Side-chain swaps in a minibinder against a PaaI family thioesterase

The target is a PaaI family thioesterase from Pseudomonadota.

Target sequence: MTDIPAGFEPFYRKSPVTEPWEPIYCKKTPDAVVLAVRLAKAHTNARGFAHGGFISALADNAMGHSLVSKLDPERQSAVTVNLTVDFLGSAQIGQWVEFTTTFVKTGGTLCFTQCFVSADGVPVARANAVFRVVERTI

Starting minibinder: GIPPLPPDIYLTKKELKEYFEFMMAAQFPINLIEIKVEADLPIKDGKADVVFKYKFKGTDDWKTTSQTFTVLENEKGEYNVIN

Predicted structure:
Amino acid sequence: MTDIPAGFEPFYRKSPVTEPWEPIYCKKTPDAVVLAVRLAKAHTNARGFAHGGFISALADNAMGHSLVSKLDPERQSAVTVNLTVDFLGSAQIGQWVEFTTTFVKTGGTLCFTQCFVSADGVPVARANAVFRVVERTI
Amino acid sequence: GIPPLPPDIYLTKKELKEYFEFMMAAQFPINLIEIKVEADLPIKDGKADVVFKYKFKGTDDWKTTSQTFTVLENEKGEYNVIN
């Protein structure tokens, strides 16, 4: 019962690409939506380490949600224009992996974000993204 | 290098400088302290000759690098980056 760090709760948004990676957790702060997982088999490559594609996709997701949380998340969404990821280390099954957006700059046309990914507090990736904001089409 | 923008995105000159600064910073090691585009962004004949000044932690000296990008201008005087 104490496996989930204080302040985290089940992530309130679903998407088809992240569904196989559930449970995904979030911690909402005034500045960001921090995403996290307890690393499990579904998040790994054939060698049992966190897959680079998983890291990249959830970093993009964390940055996009953090961006729109500063705007109007009910009426706006973010479309990725560019995503770059530097892989700094590896994560193993059982580690707590956090995706923390550390920078958000909104602009007229483009918005800019940066995210650090940690495994049990140790940096494993840095991601940068450029977004355009669009109206939700629901 | 800095990737092209999607063809439907046009930026003011101010936004274009911000885009170049962010995209260049994203390609640098994490010890980058600051990077900026030189004051004016000269655009002539569909070319932007961009000069960057940058500084790393642990050095006192500013360094420079430059790159030329191909841009398209729309009727509003805004720019798309195409390579």

All structures are computed, and each effect comes from comparing predicted interfaces, not from measurement.

In round 1, the binder's M23Q swap is predicted to leave affinity about where it was. On helix 1, M23 rests against target N82, whereas glutamine hydrogen-bonds to it. The polar contact appears to be an even trade for the nonpolar one, and the starting design remains the reference, the best design so far.

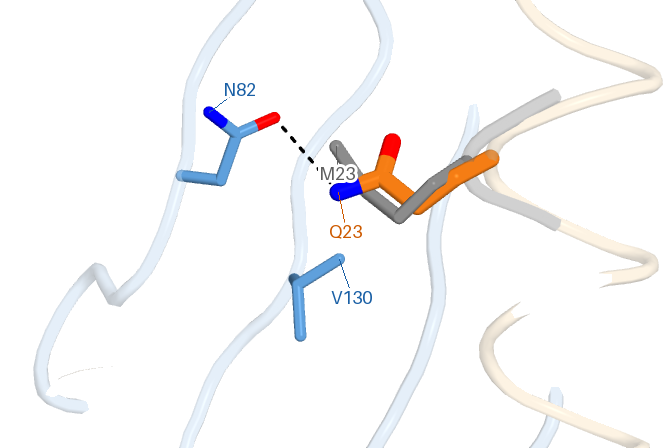
M23Q beside target N82 and V130, with the old side chain gray, the new one orange and target residues blue. In every panel, a dashed line is a polar contact in that particular model; only those that persist from model to model count as bonds in the text.

Round 2 tests Y19F+M23K, which, from what the model says, likely diminishes binding. On helix 1, F19 keeps the tyrosine's contacts with target L110 and F112 and adds V130. K23 hydrogen-bonds to target N82 and T84 and also meets V130. These added contacts do not explain the decline, and the pair is dropped.

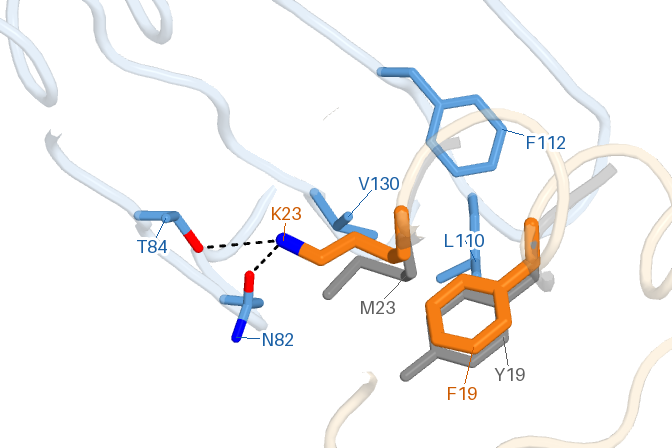
Y19F+M23K with target N82, T84, L110, F112 and V130.

The F22L variant of round 3, modelled with the target, is seemingly a far weaker binder. In the reference, F22 projects from helix 1 onto target strand residues F103, F112, T113, N128, A129 and V130. The variant cannot be placed reliably, which suggests that leucine is too small to anchor the helix on this largely nonpolar patch.

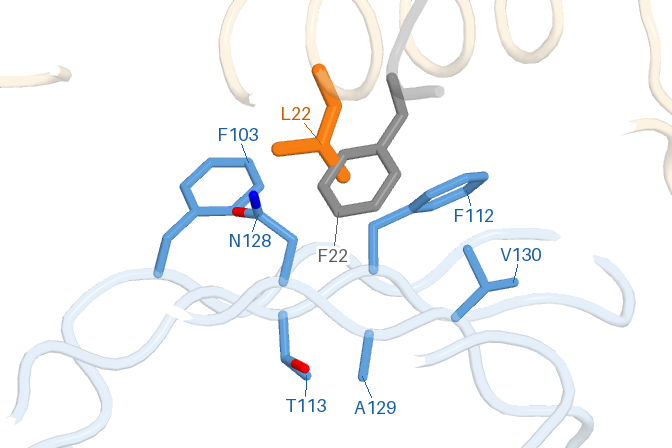
F22L with target F103, F112, T113, N128, A129 and V130.

In round 4 the change is F22M, and the predicted hold on the target is far looser. Again no dependable pose emerges. Methionine is hydrophobic and flexible but presumably cannot replace a flat ring against target F103 and F112. The reference keeps F22.

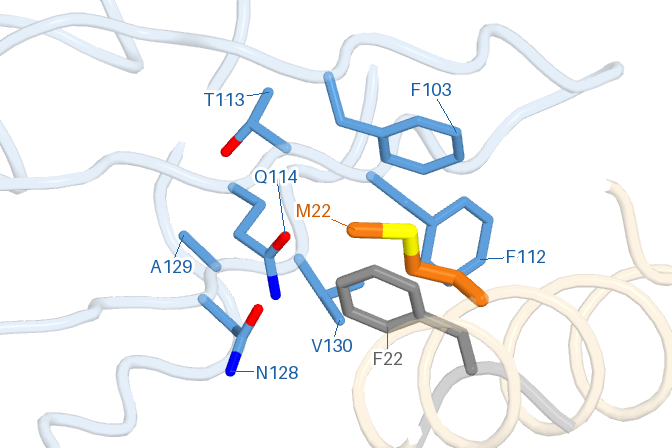
F22M with target F103, F112, T113, Q114, N128, A129 and V130.

In round 5, Y10F+I33S is predicted to render the binder more potent at binding the target. Both positions lie in loops: residue 10 only grazes target T109 before and after, and residue 33 has no lasting contact. Binder N31, however, gains hydrogen bonds to target Q114 and R126, while binder I30 stops leaning on R126. The loop may settle differently, though neither swap can be credited alone. This variant becomes the reference.

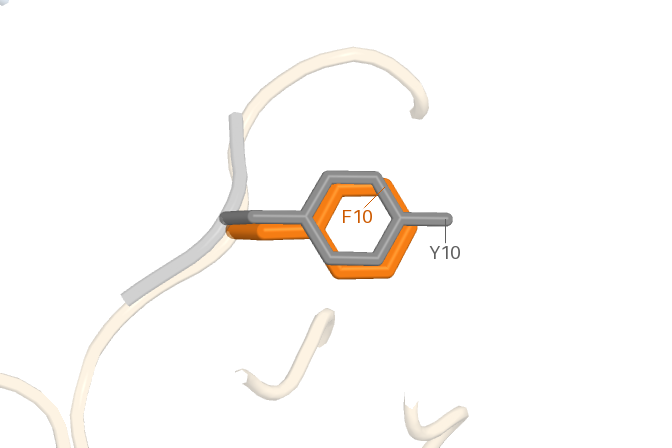
Y10F, with no target residue near enough to draw.

Binding-wise, the D40E variant of round 6 is predicted to be improved. Neither acid, on strand 1, makes steady contact with the target. Elsewhere, binder I9 reaches target V81, the backbone of I30 hydrogen-bonds to target Q114, and N31 gives up its bond to Q114 and settles against target F116. Binder F22 and M23 lose their packing with target N128 and N82, respectively. How the longer side chain brings this about is unclear, but D40E is carried forward.

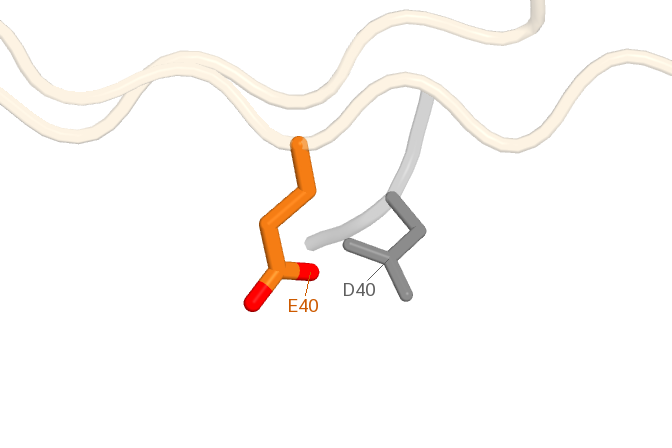
D40E, with no target residue close enough to show.

In round 7, M24F+P42E+V51I is expected to boost affinity for the target. The positions lie on helix 1, strand 1 and strand 2, and none engages the target consistently before or after. The contacts offer no explanation, although an effect on the binder's own fold is possible. All three swaps join the reference.

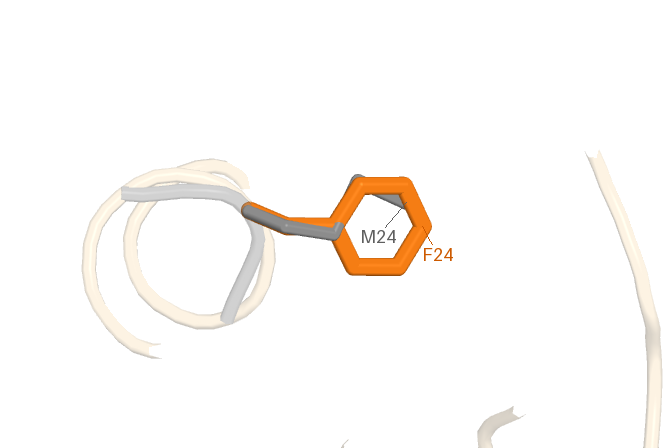
M24F, with no target residue within drawing distance.

Round 8 tests D8L+E15N+Y19A, which the model suggests greatly diminishes binding. In the loop before helix 1, L8 cannot form the salt bridge that D8 makes with target R132. On the helix, the shorter N15 loses the hydrogen bonds of E15 to target T109 and its backbone, and A19 retains target F112 but not L110. Binder I9 also loses target R132. Any of these losses could contribute, and the reference stands.

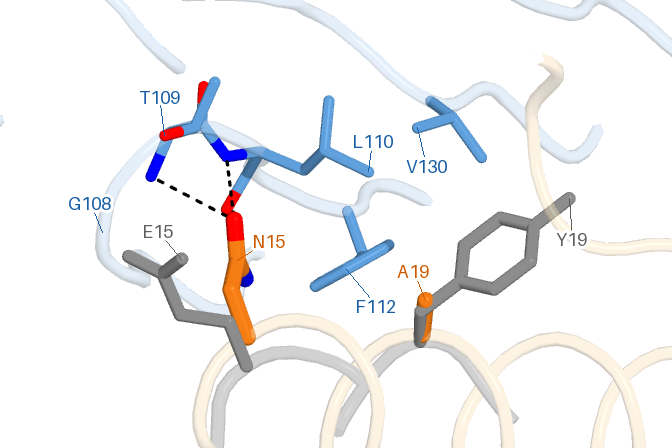
E15N+Y19A with target G108, T109, L110, F112 and V130.

Modelled in the complex, the L5F+F28Y variant of round 9 appears to be a much weaker binder. Both loop positions are peripheral. L5 brushes target V81 and L110, F5 brushes only L110, and either ring at position 28 just skims target R126. Such small differences do not account for so large a decline, and neither swap is kept.

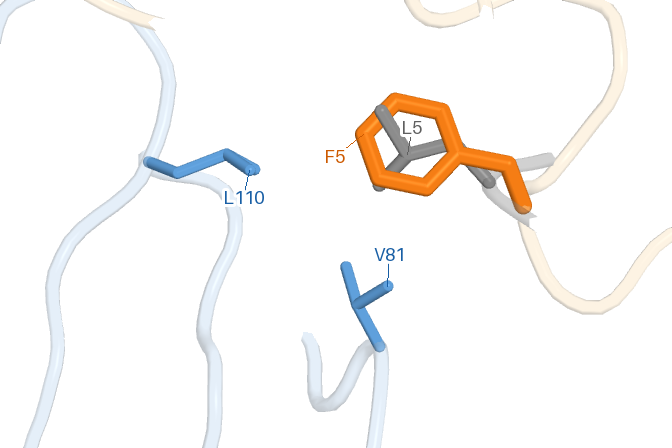
L5F with target V81 and L110.

For round 10 the change is Y19V+M23Y, and the computed hold on the target is looser. V19 keeps target F112 but no longer reaches L110, while Y23 lies against target N82 and V130, which M23 only grazes. Binder F22 loses target T113, and binder A26 loses target N128. Redistributing bulk along helix 1 may disturb its seating, and the pair is discarded.

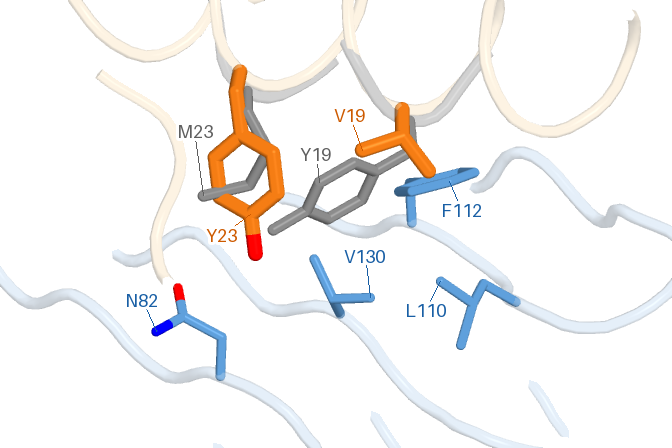
Y19V+M23Y with target N82, L110, F112 and V130.

In round 11, Y19F+L32P+S66T makes the binder far less potent in predicted binding. F19 preserves the contacts with target L110 and F112, and position 66, on strand 3, stays off the interface. In the loop, P32 still meets target F103 and Q114 but loses the backbone hydrogen bond that L32 makes to Q114. Proline has no amide hydrogen to donate, making it a plausible cause, although Y19F also features in the decline of round 2. Binder N31 exchanges target F116 for a bond to the backbone of target T102, and binder F22 loses target A129. The reference is unchanged.

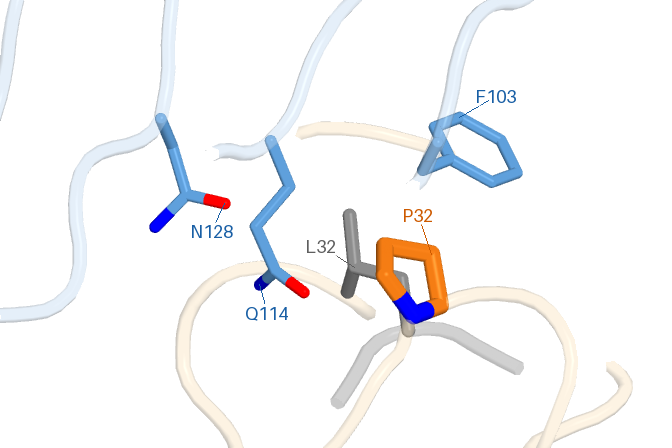
L32P with target F103, Q114 and N128.

In terms of binding, the L5A+D8W+F10M variant of round 12 is predicted to be severely impaired. All three swaps fall in the loop before helix 1. A5 and W8 make no lasting contact, so the salt bridge to target R132 disappears, and the backbone of M10 bonds to that arginine instead. Binder I9 leaves target L110, L11 leaves target T109, and E15 loses its bond to the T109 backbone. The whole segment seems to shift, and new packing along helix 1 does not compensate. The swaps are set aside.

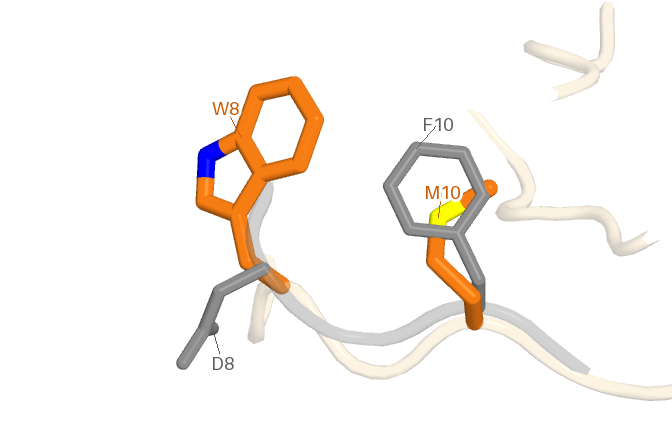
D8W+F10M, with the old binder laid onto the new pose and no target residue near enough to draw.

In round 13, E15D+P29E+L32I is predicted to compromise affinity. D15 still hydrogen-bonds to target T109 but no longer to its backbone, while I32 reproduces the contacts of leucine. In the loop after helix 1, P29 only skims target R126. E29 bonds to it through the backbone but brings a negative charge close to target D86. Repulsion there and the shorter reach at position 15 are both plausible costs, and the variant is not retained.

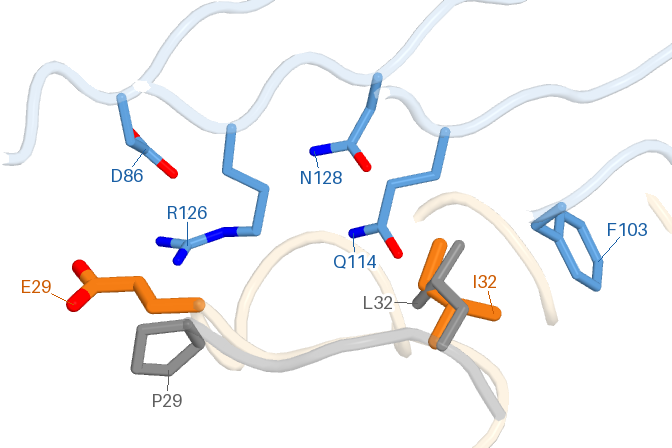
P29E+L32I with target D86, F103, Q114, R126 and N128.

Round 14 tests L11V+E18Q+E21D, which according to the model likely has little effect on binding. Loop residue V11 sits against target T109 and L110, as leucine does. On helix 1, Q18 keeps the contact of E18 with target K105 and adds F112, while D21 gives up only a glancing contact with K105. These conservative swaps appear to preserve the main interactions, and the reference stays as it is.

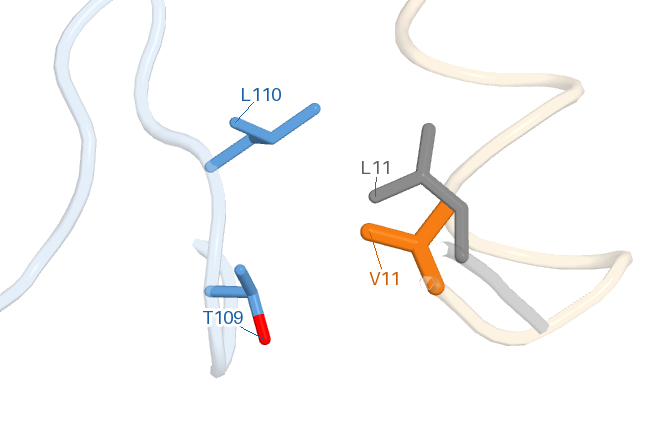
L11V with target T109 and L110.

The D8N+Y19D variant of round 15 is, as modelled, seemingly a far weaker binder. No trustworthy pose is obtained, so only the old contacts offer clues. N8 lacks the charge that pairs with target R132, and D19 puts a small acid where a ring covered target L110 and F112. Either could be costly, and both are dropped.

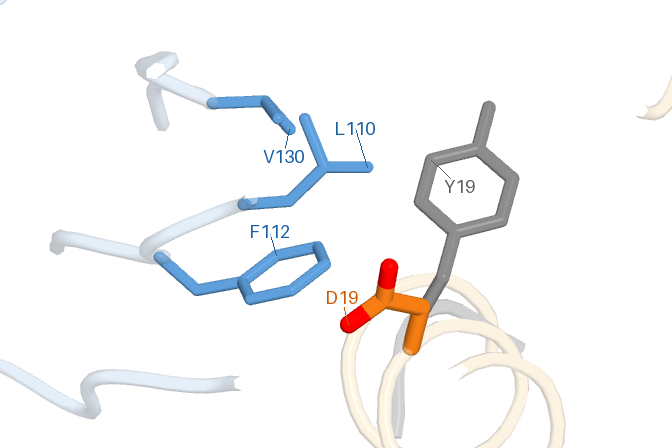
Y19D with target L110, F112 and V130.

In round 16 the change is P29F, and the predicted grip on the target is much looser. Where proline hardly reaches target R126, phenylalanine lies against target D86, L88 and R126, and the backbones of binder A26, F28 and I30 gain hydrogen bonds to R126. The richer contacts do not explain the result. Proline's rigidity may help shape the loop, which would also fit round 13, and P29 stays.

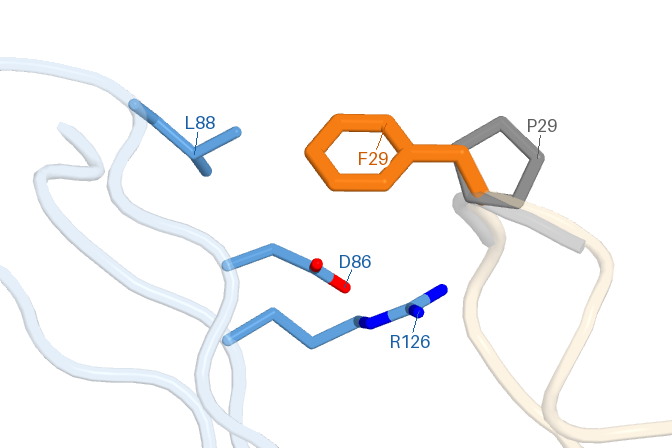
P29F with target D86, L88 and R126.

Round 17 applies F22L to the current reference, where it is expected to render the binder less potent at binding. L22 keeps target F103 and F112 and adds K105, but loses T113, A129 and V130. Binder E18 gains a salt bridge to target K105, and binder M23 meets target V130, without offsetting the loss. As in round 3, leucine appears unable to fill the site of the ring, and it is not adopted.

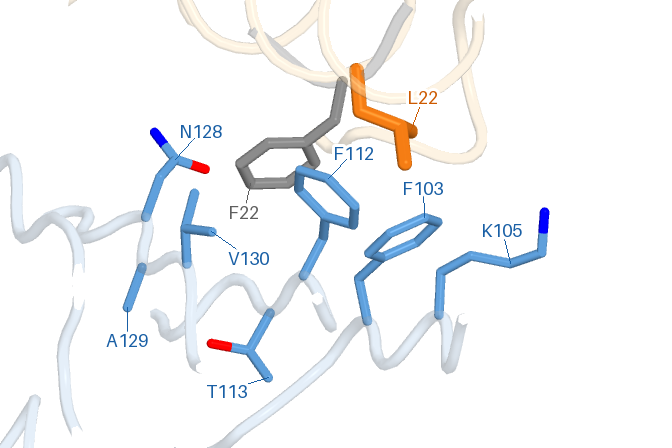
F22L with target F103, K105, F112, T113, N128, A129 and V130.

The best design overall is the reference set in round 7. It carries Y10F+M24F+I33S+D40E+P42E+V51I, has a confidently modelled interface and is predicted to bind far better than the starting design.

Final sequence: GIPPLPPDIFLTKKELKEYFEFMFAAQFPINLSEIKVEAELEIKDGKADVIFKYKFKGTDDWKTTSQTFTVLENEKGEYNVIN

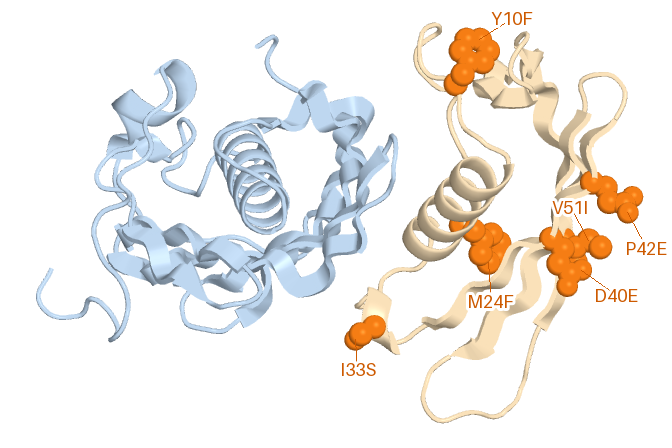
The whole final complex, with the target pale blue, the binder pale orange and side chains that differ from the start as orange spheres.

Against this target, the predictions favor a helix that lays aromatic side chains on the nonpolar strand surface around target F112. The clearest requirement is phenylalanine at binder position 22, where leucine and methionine each fall short as single swaps. Tyrosine at 19, over target L110 and F112, also appears preferred, as do aspartate at 8 for target R132 and glutamate at 15 for target T109, although these positions are only ever changed alongside others. Aliphatic residues at binder positions 9 and 11 cover target L110, with valine apparently tolerated at 11. After the helix, the predictions favor proline at 29, N31 against target F116, and a branched nonpolar residue at 32 against target F103, with the backbone at 30 and 32 free to hydrogen-bond to target Q114.

The predictions argue against small or charged residues at binder position 19, loss of the charge at 8, phenylalanine or an acid at 29, and proline at 32. Added contacts alone are a poor guide: every predicted gain comes from swaps at positions with little or no target contact, with the anchoring side chains left in place.